The target is an SH3b domain-containing protein from Microbacterium, and the sequence here may be just one domain of it. Its site is a largely helical surface bordered by strands and loops.

Target sequence: MVPSVPDATTVDPAYQLQANLVVTAYKICTGLNGYRTKLGALPESLTVSDDGRISGPGGTLSVVLPAYMRISYVPNAPDGTAYVTVADSESGMAMSCVKSGEQGWIANN

Starting design, a 65-residue minibinder: SEEELLEYAIARTYIDFMEDVKKIEKRSGGKDPKAKKEIRKLKKRFNKGAKKIMKKLKNIDFFKL

This is the structural model for those sequences.
Amino acid sequence: MVPSVPDATTVDPAYQLQANLVVTAYKICTGLNGYRTKLGALPESLTVSDDGRISGPGGTLSVVLPAYMRISYVPNAPDGTAYVTVADSESGMAMSCVKSGEQGWIANN
Amino acid sequence: SEEELLEYAIARTYIDFMEDVKKIEKRSGGKDPKAKKEIRKLKKRFNKGAKKIMKKLKNIDFFKL
């Protein structure tokens, strides 16, 4: 008799894609805070290369943006905040980080 | 690595949250006010857990000059 092997936890593939979005958004937000800390300000703009590299003036985030994700970046909104939105083009799910006043980055799901 | 462990922790926390939501929706069809309240509580718990992990993630540099 073959000993029982613990059941593998089956993850719904849709939830895995959503989890990837959450992780990616948090890493981008953390990387932008590092950019601000090292260079004294958030980048004025972000550029995404064909291979998913995310760069601003003077540096590159270590996070690679998957091909099915899009990023929207508003560094200086009229209310004095900065917005980063990372969206999954396939599911339509989006997650945002906000840097506002003393609150820091706040991820919205 | 510590980075990979923290990433896994965030991902697992999200997946567990969504699996719990799925169970509630299956039981009630998702329309019951009690089910909606339970889902809101789960969302709050997820956000709190993710925030704690994010504080540790701030010690990892995701930026290169």

All structures and binding outcomes here come from computer prediction, not from measurement.

The binder's first helix lies along the target from Tyr15 to Lys27, its second helix covers target Tyr26, and its tail loop runs beside target Thr60 and Ser62. Each variant makes its changes in the incumbent, the best binder so far, and is compared with it.

Against the target, Arg12Thr with Phe63Tyr makes for a worse predicted binder. Arg12, in the first helix, only grazes target Val11, whereas Phe63, in the tail, nestles among target Gly34, Tyr35, Lys38, Leu39, Gly59, Thr60 and Leu61. The variant cannot be placed reliably, so its contacts are unknown. Tyrosine's extra hydroxyl may suit that enclosed space poorly.

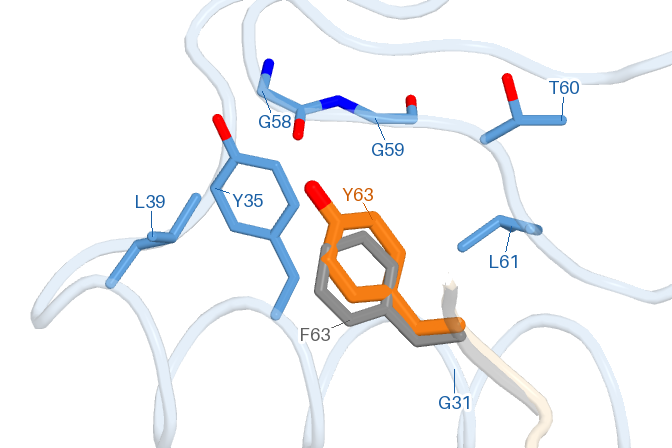
Phe63Tyr near target Tyr35, Leu39 and Leu61, with the old side chain gray, the new one orange and target residues blue. Dashes in these pictures mark polar contacts in a single prediction; the text goes by what most predictions agree on, which may be fewer bonds.

After Ala50Met and Lys58Gln, both in the second helix, the binder shows a predicted gain in affinity. Met50 rests against target Tyr26 as alanine does, but offers the ring more nonpolar surface. Gln58 keeps lysine's glancing contact with target Thr30 and also brushes Asn33. Elsewhere, binder Ile10 reaches target Val22, and binder Leu57 meets target Thr30. Snugger packing is a plausible cause, though neither change can be credited alone. This variant becomes the incumbent.

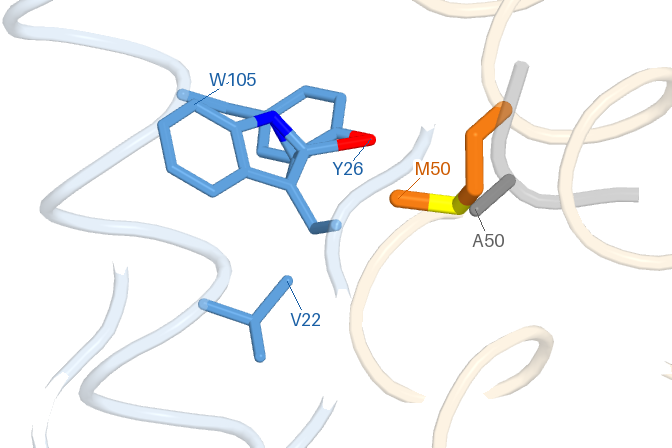
Ala50Met beside target Val22, Tyr26 and Trp105.

Binding under Tyr8Arg and Glu19Trp is predicted to be impaired. Position 8, in the first helix, makes no lasting contact with either side chain. Further along, Glu19 lies against target Tyr15, which the bulkier tryptophan only skims. A larger side chain does not guarantee more contact. The incumbent stays.

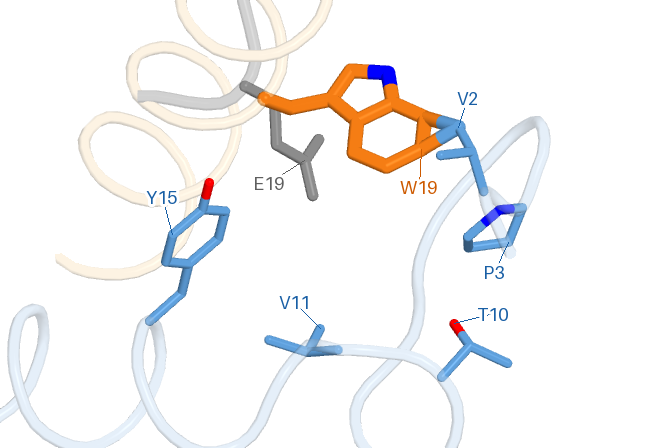
Glu19Trp near target Thr10, Val11 and Tyr15.

For Tyr8His with Phe63Gln, the prediction is reduced binding. Position 8 again stays clear of the target. Gln63 loses the whole pocket that phenylalanine fills, and the binder shifts. Binder Asp61 gives up its salt bridge to target Lys38, and binder Phe62 leaves target Lys27 and Thr30, while the binder's Leu65 moves against target Lys38 and hydrogen-bonds to it through the backbone. A polar amide seems unable to anchor the tail as the ring does.

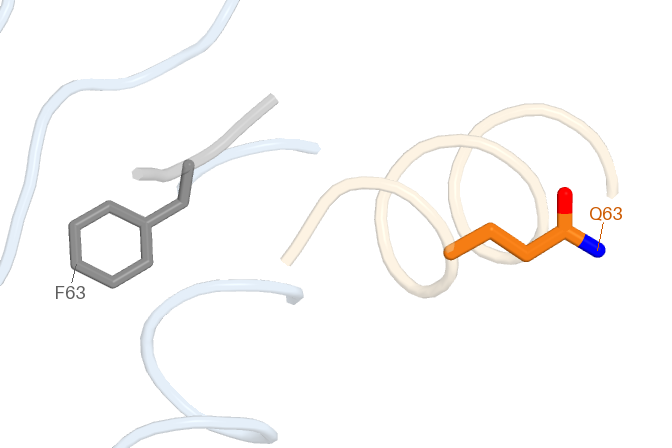
Phe63Gln, with the old binder laid onto the new pose and no target residue near enough to draw.

Glu7Ala with Lys64Glu makes for a much worse binder in the prediction. Glu7, in the first helix, leans on target Val23 and Lys27 and forms a salt bridge with that lysine. Alanine is uncharged and scarcely reaches either. In the tail, Glu64 retains the backbone hydrogen bond to target Thr60. New contacts from binder Glu3 to target Lys27 and binder Ala11 to target Val5 do not compensate. The lost salt bridge is the likeliest cause, although the charge reversal at 64 may contribute.

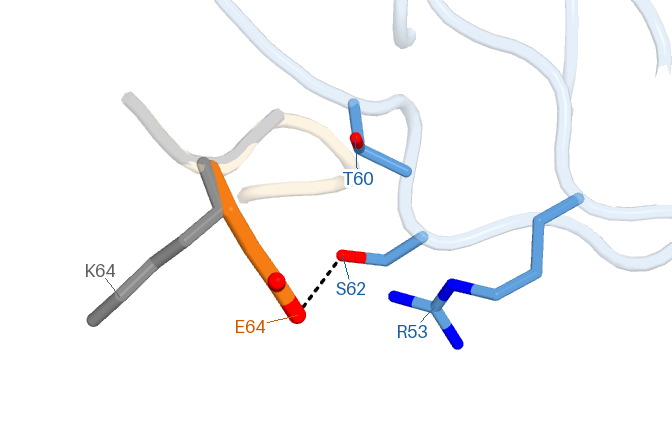
Lys64Glu near target Arg53, Thr60 and Ser62.

After Glu7Phe and Leu57Lys, modelled affinity falls far below the incumbent's, and no dependable arrangement of the complex emerges. Phenylalanine cannot supply Glu7's charge pairing with target Lys27. Lysine, meanwhile, puts a charge where the second helix's Leu57 covers target Tyr26 and Thr30. Either could be damaging.

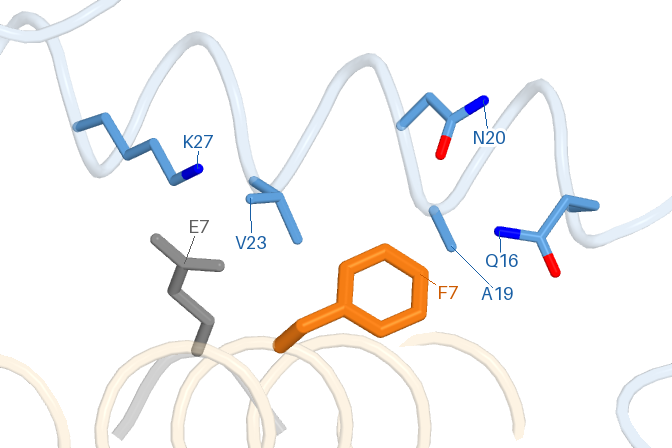
Glu7Phe near target Asn20, Val23 and Lys27.

Predicted binding under Met18Gln and Phe63His is severely impaired. Met18 gives the first helix a nonpolar contact with target Tyr15, and Phe63 fills the pocket by target Tyr35. The variant's position is too uncertain to read contacts from. Both replacements are more polar, so the binder may be losing hydrophobic support at both ends of the site.

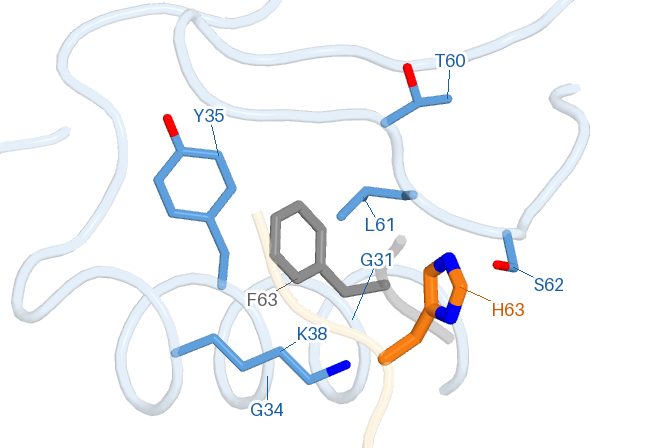
Phe63His, with the variant laid onto the earlier design's pose, near target Tyr35, Lys38 and Leu61.

With Glu7Ala and Ala11Asp, the computed verdict is greatly reduced binding, again without a trustworthy placement. Glu7's salt bridge is no longer possible. One helical turn away, Ala11 lightly touches target Ala19 and Val23, and a short, charged aspartate would probably be hard to accommodate against those nonpolar groups.

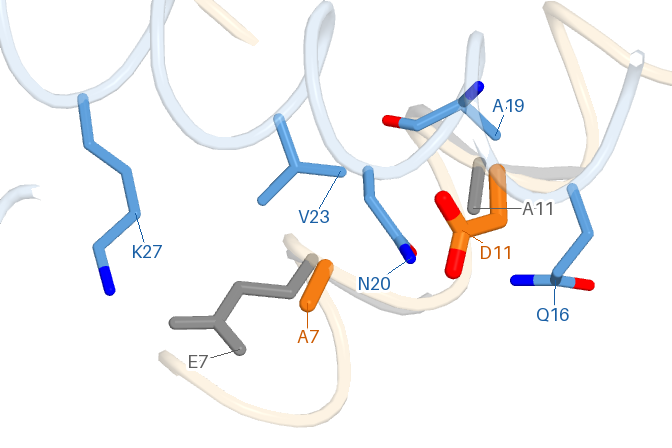
Glu7Ala and Ala11Asp, with the variant laid onto the earlier design's pose, near target Ala19, Val23 and Lys27.

Against the target, Met54Phe with Lys64Asn makes for a better predicted binder. Met54, in the second helix, meets only target Tyr26, while the broad phenylalanine ring also reaches Cys29 and Trp105. Asn64 keeps the backbone bond to target Thr60 and adds a hydrogen bond to Ser62. Binder Gln58 now hydrogen-bonds to target Thr30 as well. Aromatic packing and polar pairing may both help, and both changes enter the incumbent.

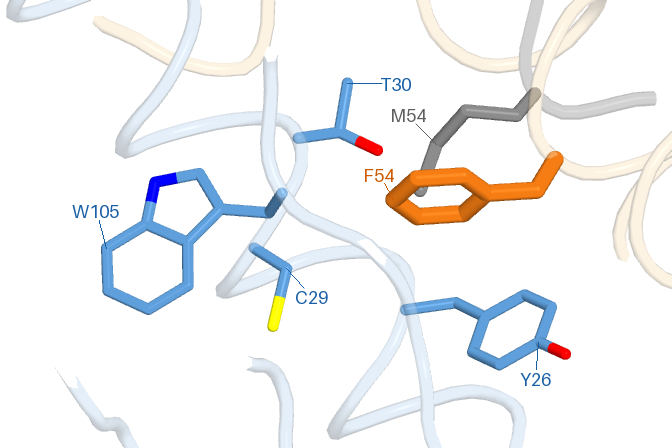
Met54Phe among target Tyr26, Cys29, Thr30 and Trp105.

After Ile10Trp and Lys22Asn, the binder shows a large predicted loss in affinity. In the first helix, Ile10 fits against target Val22, Val23 and Tyr26, and Lys22 lies along target Tyr15. The model finds no convincing fit for the variant. Tryptophan may simply be too large for isoleucine's closely surrounded position, though the asparagine cannot be cleared of blame.

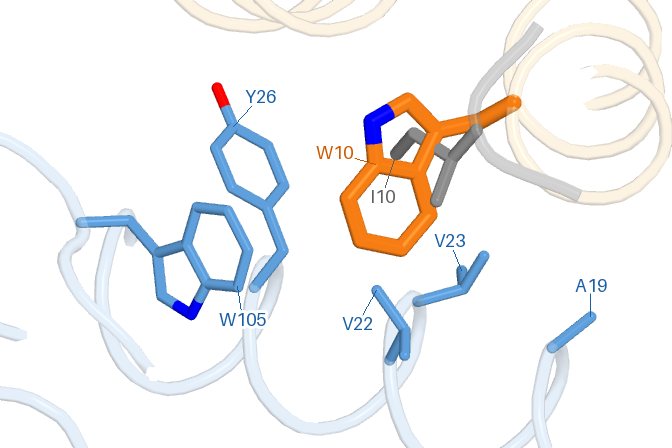
Ile10Trp near target Val22, Val23 and Tyr26.

Binding under Glu19Lys and Phe46Asp is expected to be impaired. Lys19 lies against target Tyr15 just as glutamate does, despite the opposite charge. Phe46, in the second helix, touches target Asn109, and aspartate loses that contact. Binder Phe54 also parts from target Cys29, and binder Gln58 loses its bond to target Thr30. Replacing a ring with a small charged group may unsettle the second helix.

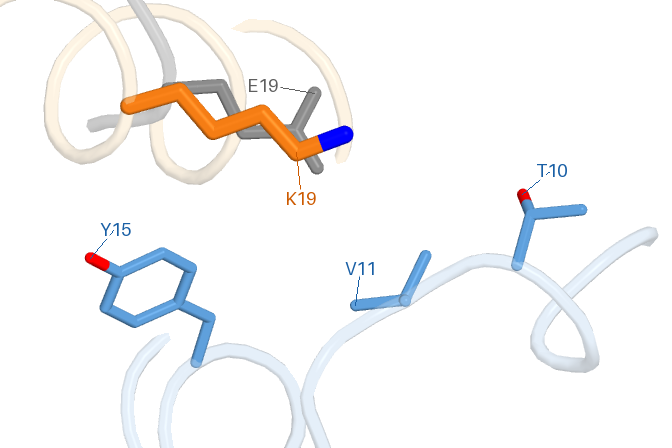
Glu19Lys near target Thr10, Val11 and Tyr15.

For Ala11Lys with Lys22Gln, the prediction is enhanced binding. Alanine only brushes target Pro6, Ala19 and Val23. Lysine lays its hydrocarbon stem across Ala19 and Val23 and hydrogen-bonds to target Asn20, which suits a nonpolar patch with a polar edge. Gln22 has less contact with target Tyr15 than lysine has, so position 11 is the more probable source of the gain. Both changes are carried forward.

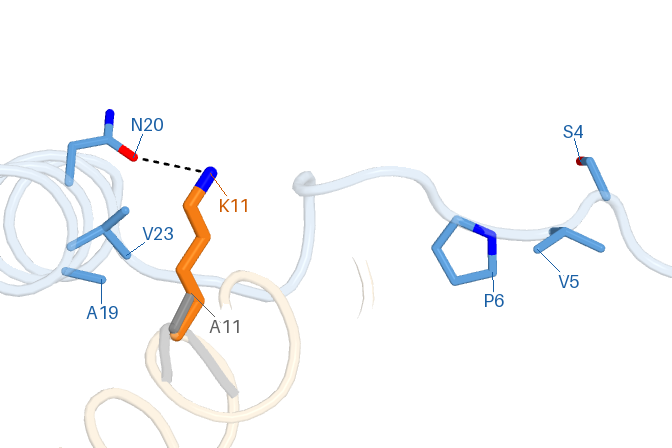
Ala11Lys beside target Ala19, Asn20 and Val23.

Gln22Glu with Phe63Met makes for a worse binder, as modelled. Glu22 gains a hydrogen bond to target Tyr15, which glutamine hardly reaches. Met63 still touches target Tyr35, Lys38 and Gly59, but loses Gly34, Leu39, Gly58, Thr60 and Leu61, along with the backbone bond to Lys38. Being nonpolar is apparently not enough here, and the pocket seems to need the ring's shape.

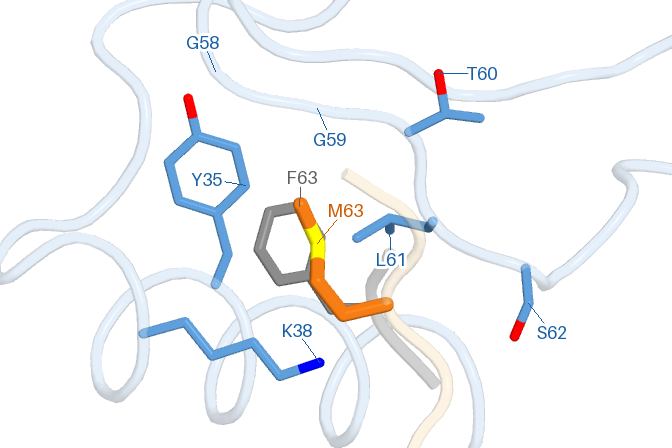
Phe63Met near target Tyr35, Lys38, Gly59 and Leu61.

After Lys11Ala and Gln58Tyr, predicted affinity drops far below the incumbent's. Ala11 loses the hydrogen bond to target Asn20 and merely skims Ser4, Ala19 and Val23. Tyr58 loses glutamine's bond to target Thr30, only grazing it and Thr37. Nearby contacts reshuffle: binder Phe54 and Leu57 meet target Thr30, but binder Ile10 leaves target Tyr26 and Phe54 leaves target Cys29. Losing a polar attachment on each helix could explain the drop.

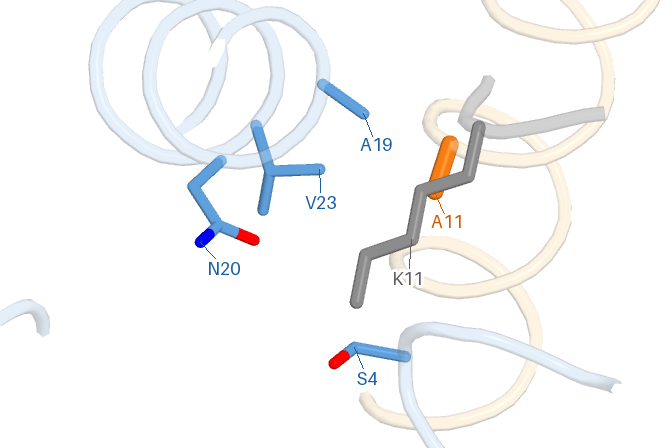
Lys11Ala near target Ser4, Ala19, Asn20 and Val23.

Binding under Lys11Leu and Ile15Leu is predicted to be greatly impaired. Leucine at 11 cannot hydrogen-bond to target Asn20 and makes only faint contact with Gln16, Ala19 and Val23. Leu15, a turn further along, keeps target Val11 and Tyr15 but loses isoleucine's contact with Ala19. Binder Glu19 also leaves target Tyr15, and binder Gln58 loses its bond to target Thr30. Reach and branching seem to matter here, beyond hydrophobicity.

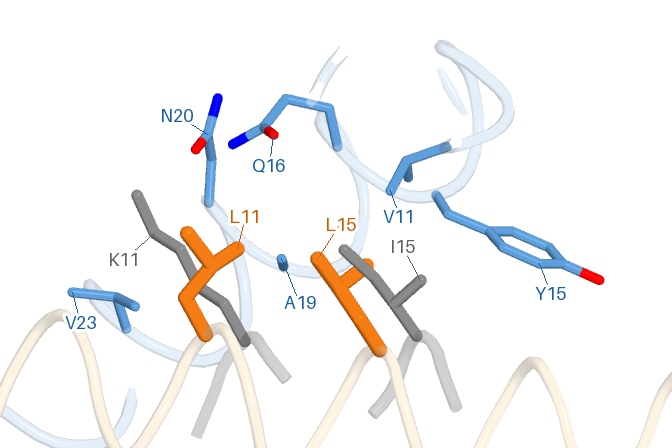
Lys11Leu and Ile15Leu near target Val11, Tyr15, Ala19 and Val23.

With Glu7Ala and Met50Leu, the computed verdict is sharply reduced binding. Ala7 still touches target Val23 but loses Lys27 and the salt bridge, while Leu50 keeps methionine's contact with target Tyr26. Binder Gln58's bond to target Thr30 and binder Phe63's contact with target Gly58 also disappear. Every variant lacking Glu7 fares far worse, which implicates the glutamate, although it is never changed alone.

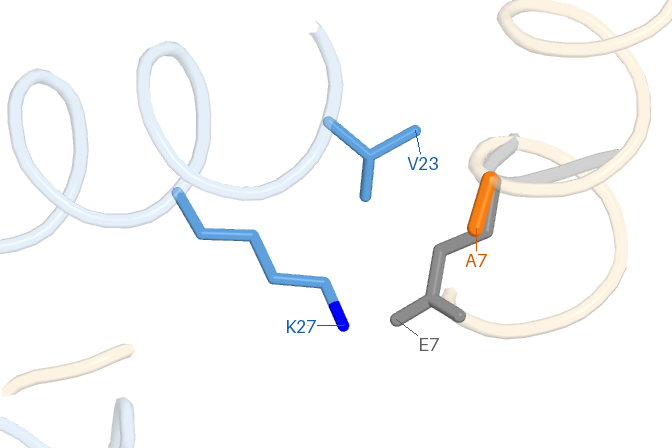
Glu7Ala beside target Val23 and Lys27.

The best design overall is therefore the incumbent carrying Ala11Lys, Lys22Gln, Ala50Met, Met54Phe, Lys58Gln and Lys64Asn. It is predicted to bind far better than the starting design, and its interface is modelled with confidence.

Final design: SEEELLEYAIKRTYIDFMEDVQKIEKRSGGKDPKAKKEIRKLKKRFNKGMKKIFKKLQNIDFFNL

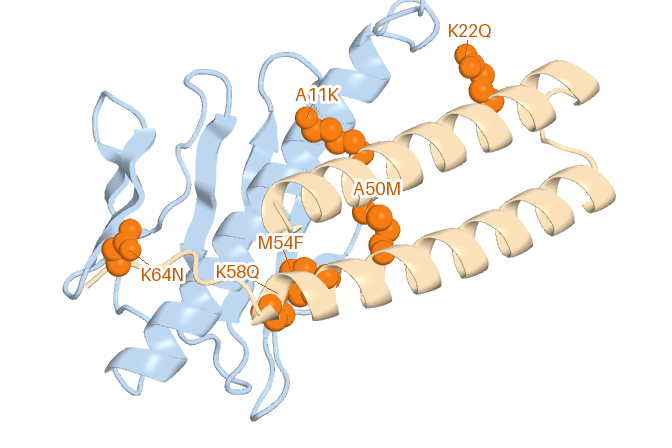
The whole final complex, with the target pale blue, the binder pale orange and side chains that differ from the start as orange spheres.

On the first helix, the predictions favor glutamate at 7 to pair with target Lys27, isoleucine at 10 against target Val22, Val23 and Tyr26, and a long side chain with a hydrogen-bonding tip at 11, where lysine reaches target Asn20. Binder Ile15, Met18 and Glu19 cover target Tyr15. Binder Glu3 and Tyr14 also engage the target, but are untested.

On the second helix, they favor nonpolar side chains around target Tyr26, namely Met50, Phe54 and Leu57, with Gln58 bonding to target Thr30. In the tail, they favor phenylalanine at 63 in the pocket by target Tyr35 and Leu39, flanked by backbone hydrogen bonds, with Asn64 bonding to target Ser62 and binder Asp61 pairing with target Lys38.

Since the changes come in pairs, these preferences are inferences. The predictions argue against removing the acid at 7, adding bulk at 10, shortening Lys11, putting charges in place of Phe46 or Leu57, and exchanging Phe63 even for a close relative.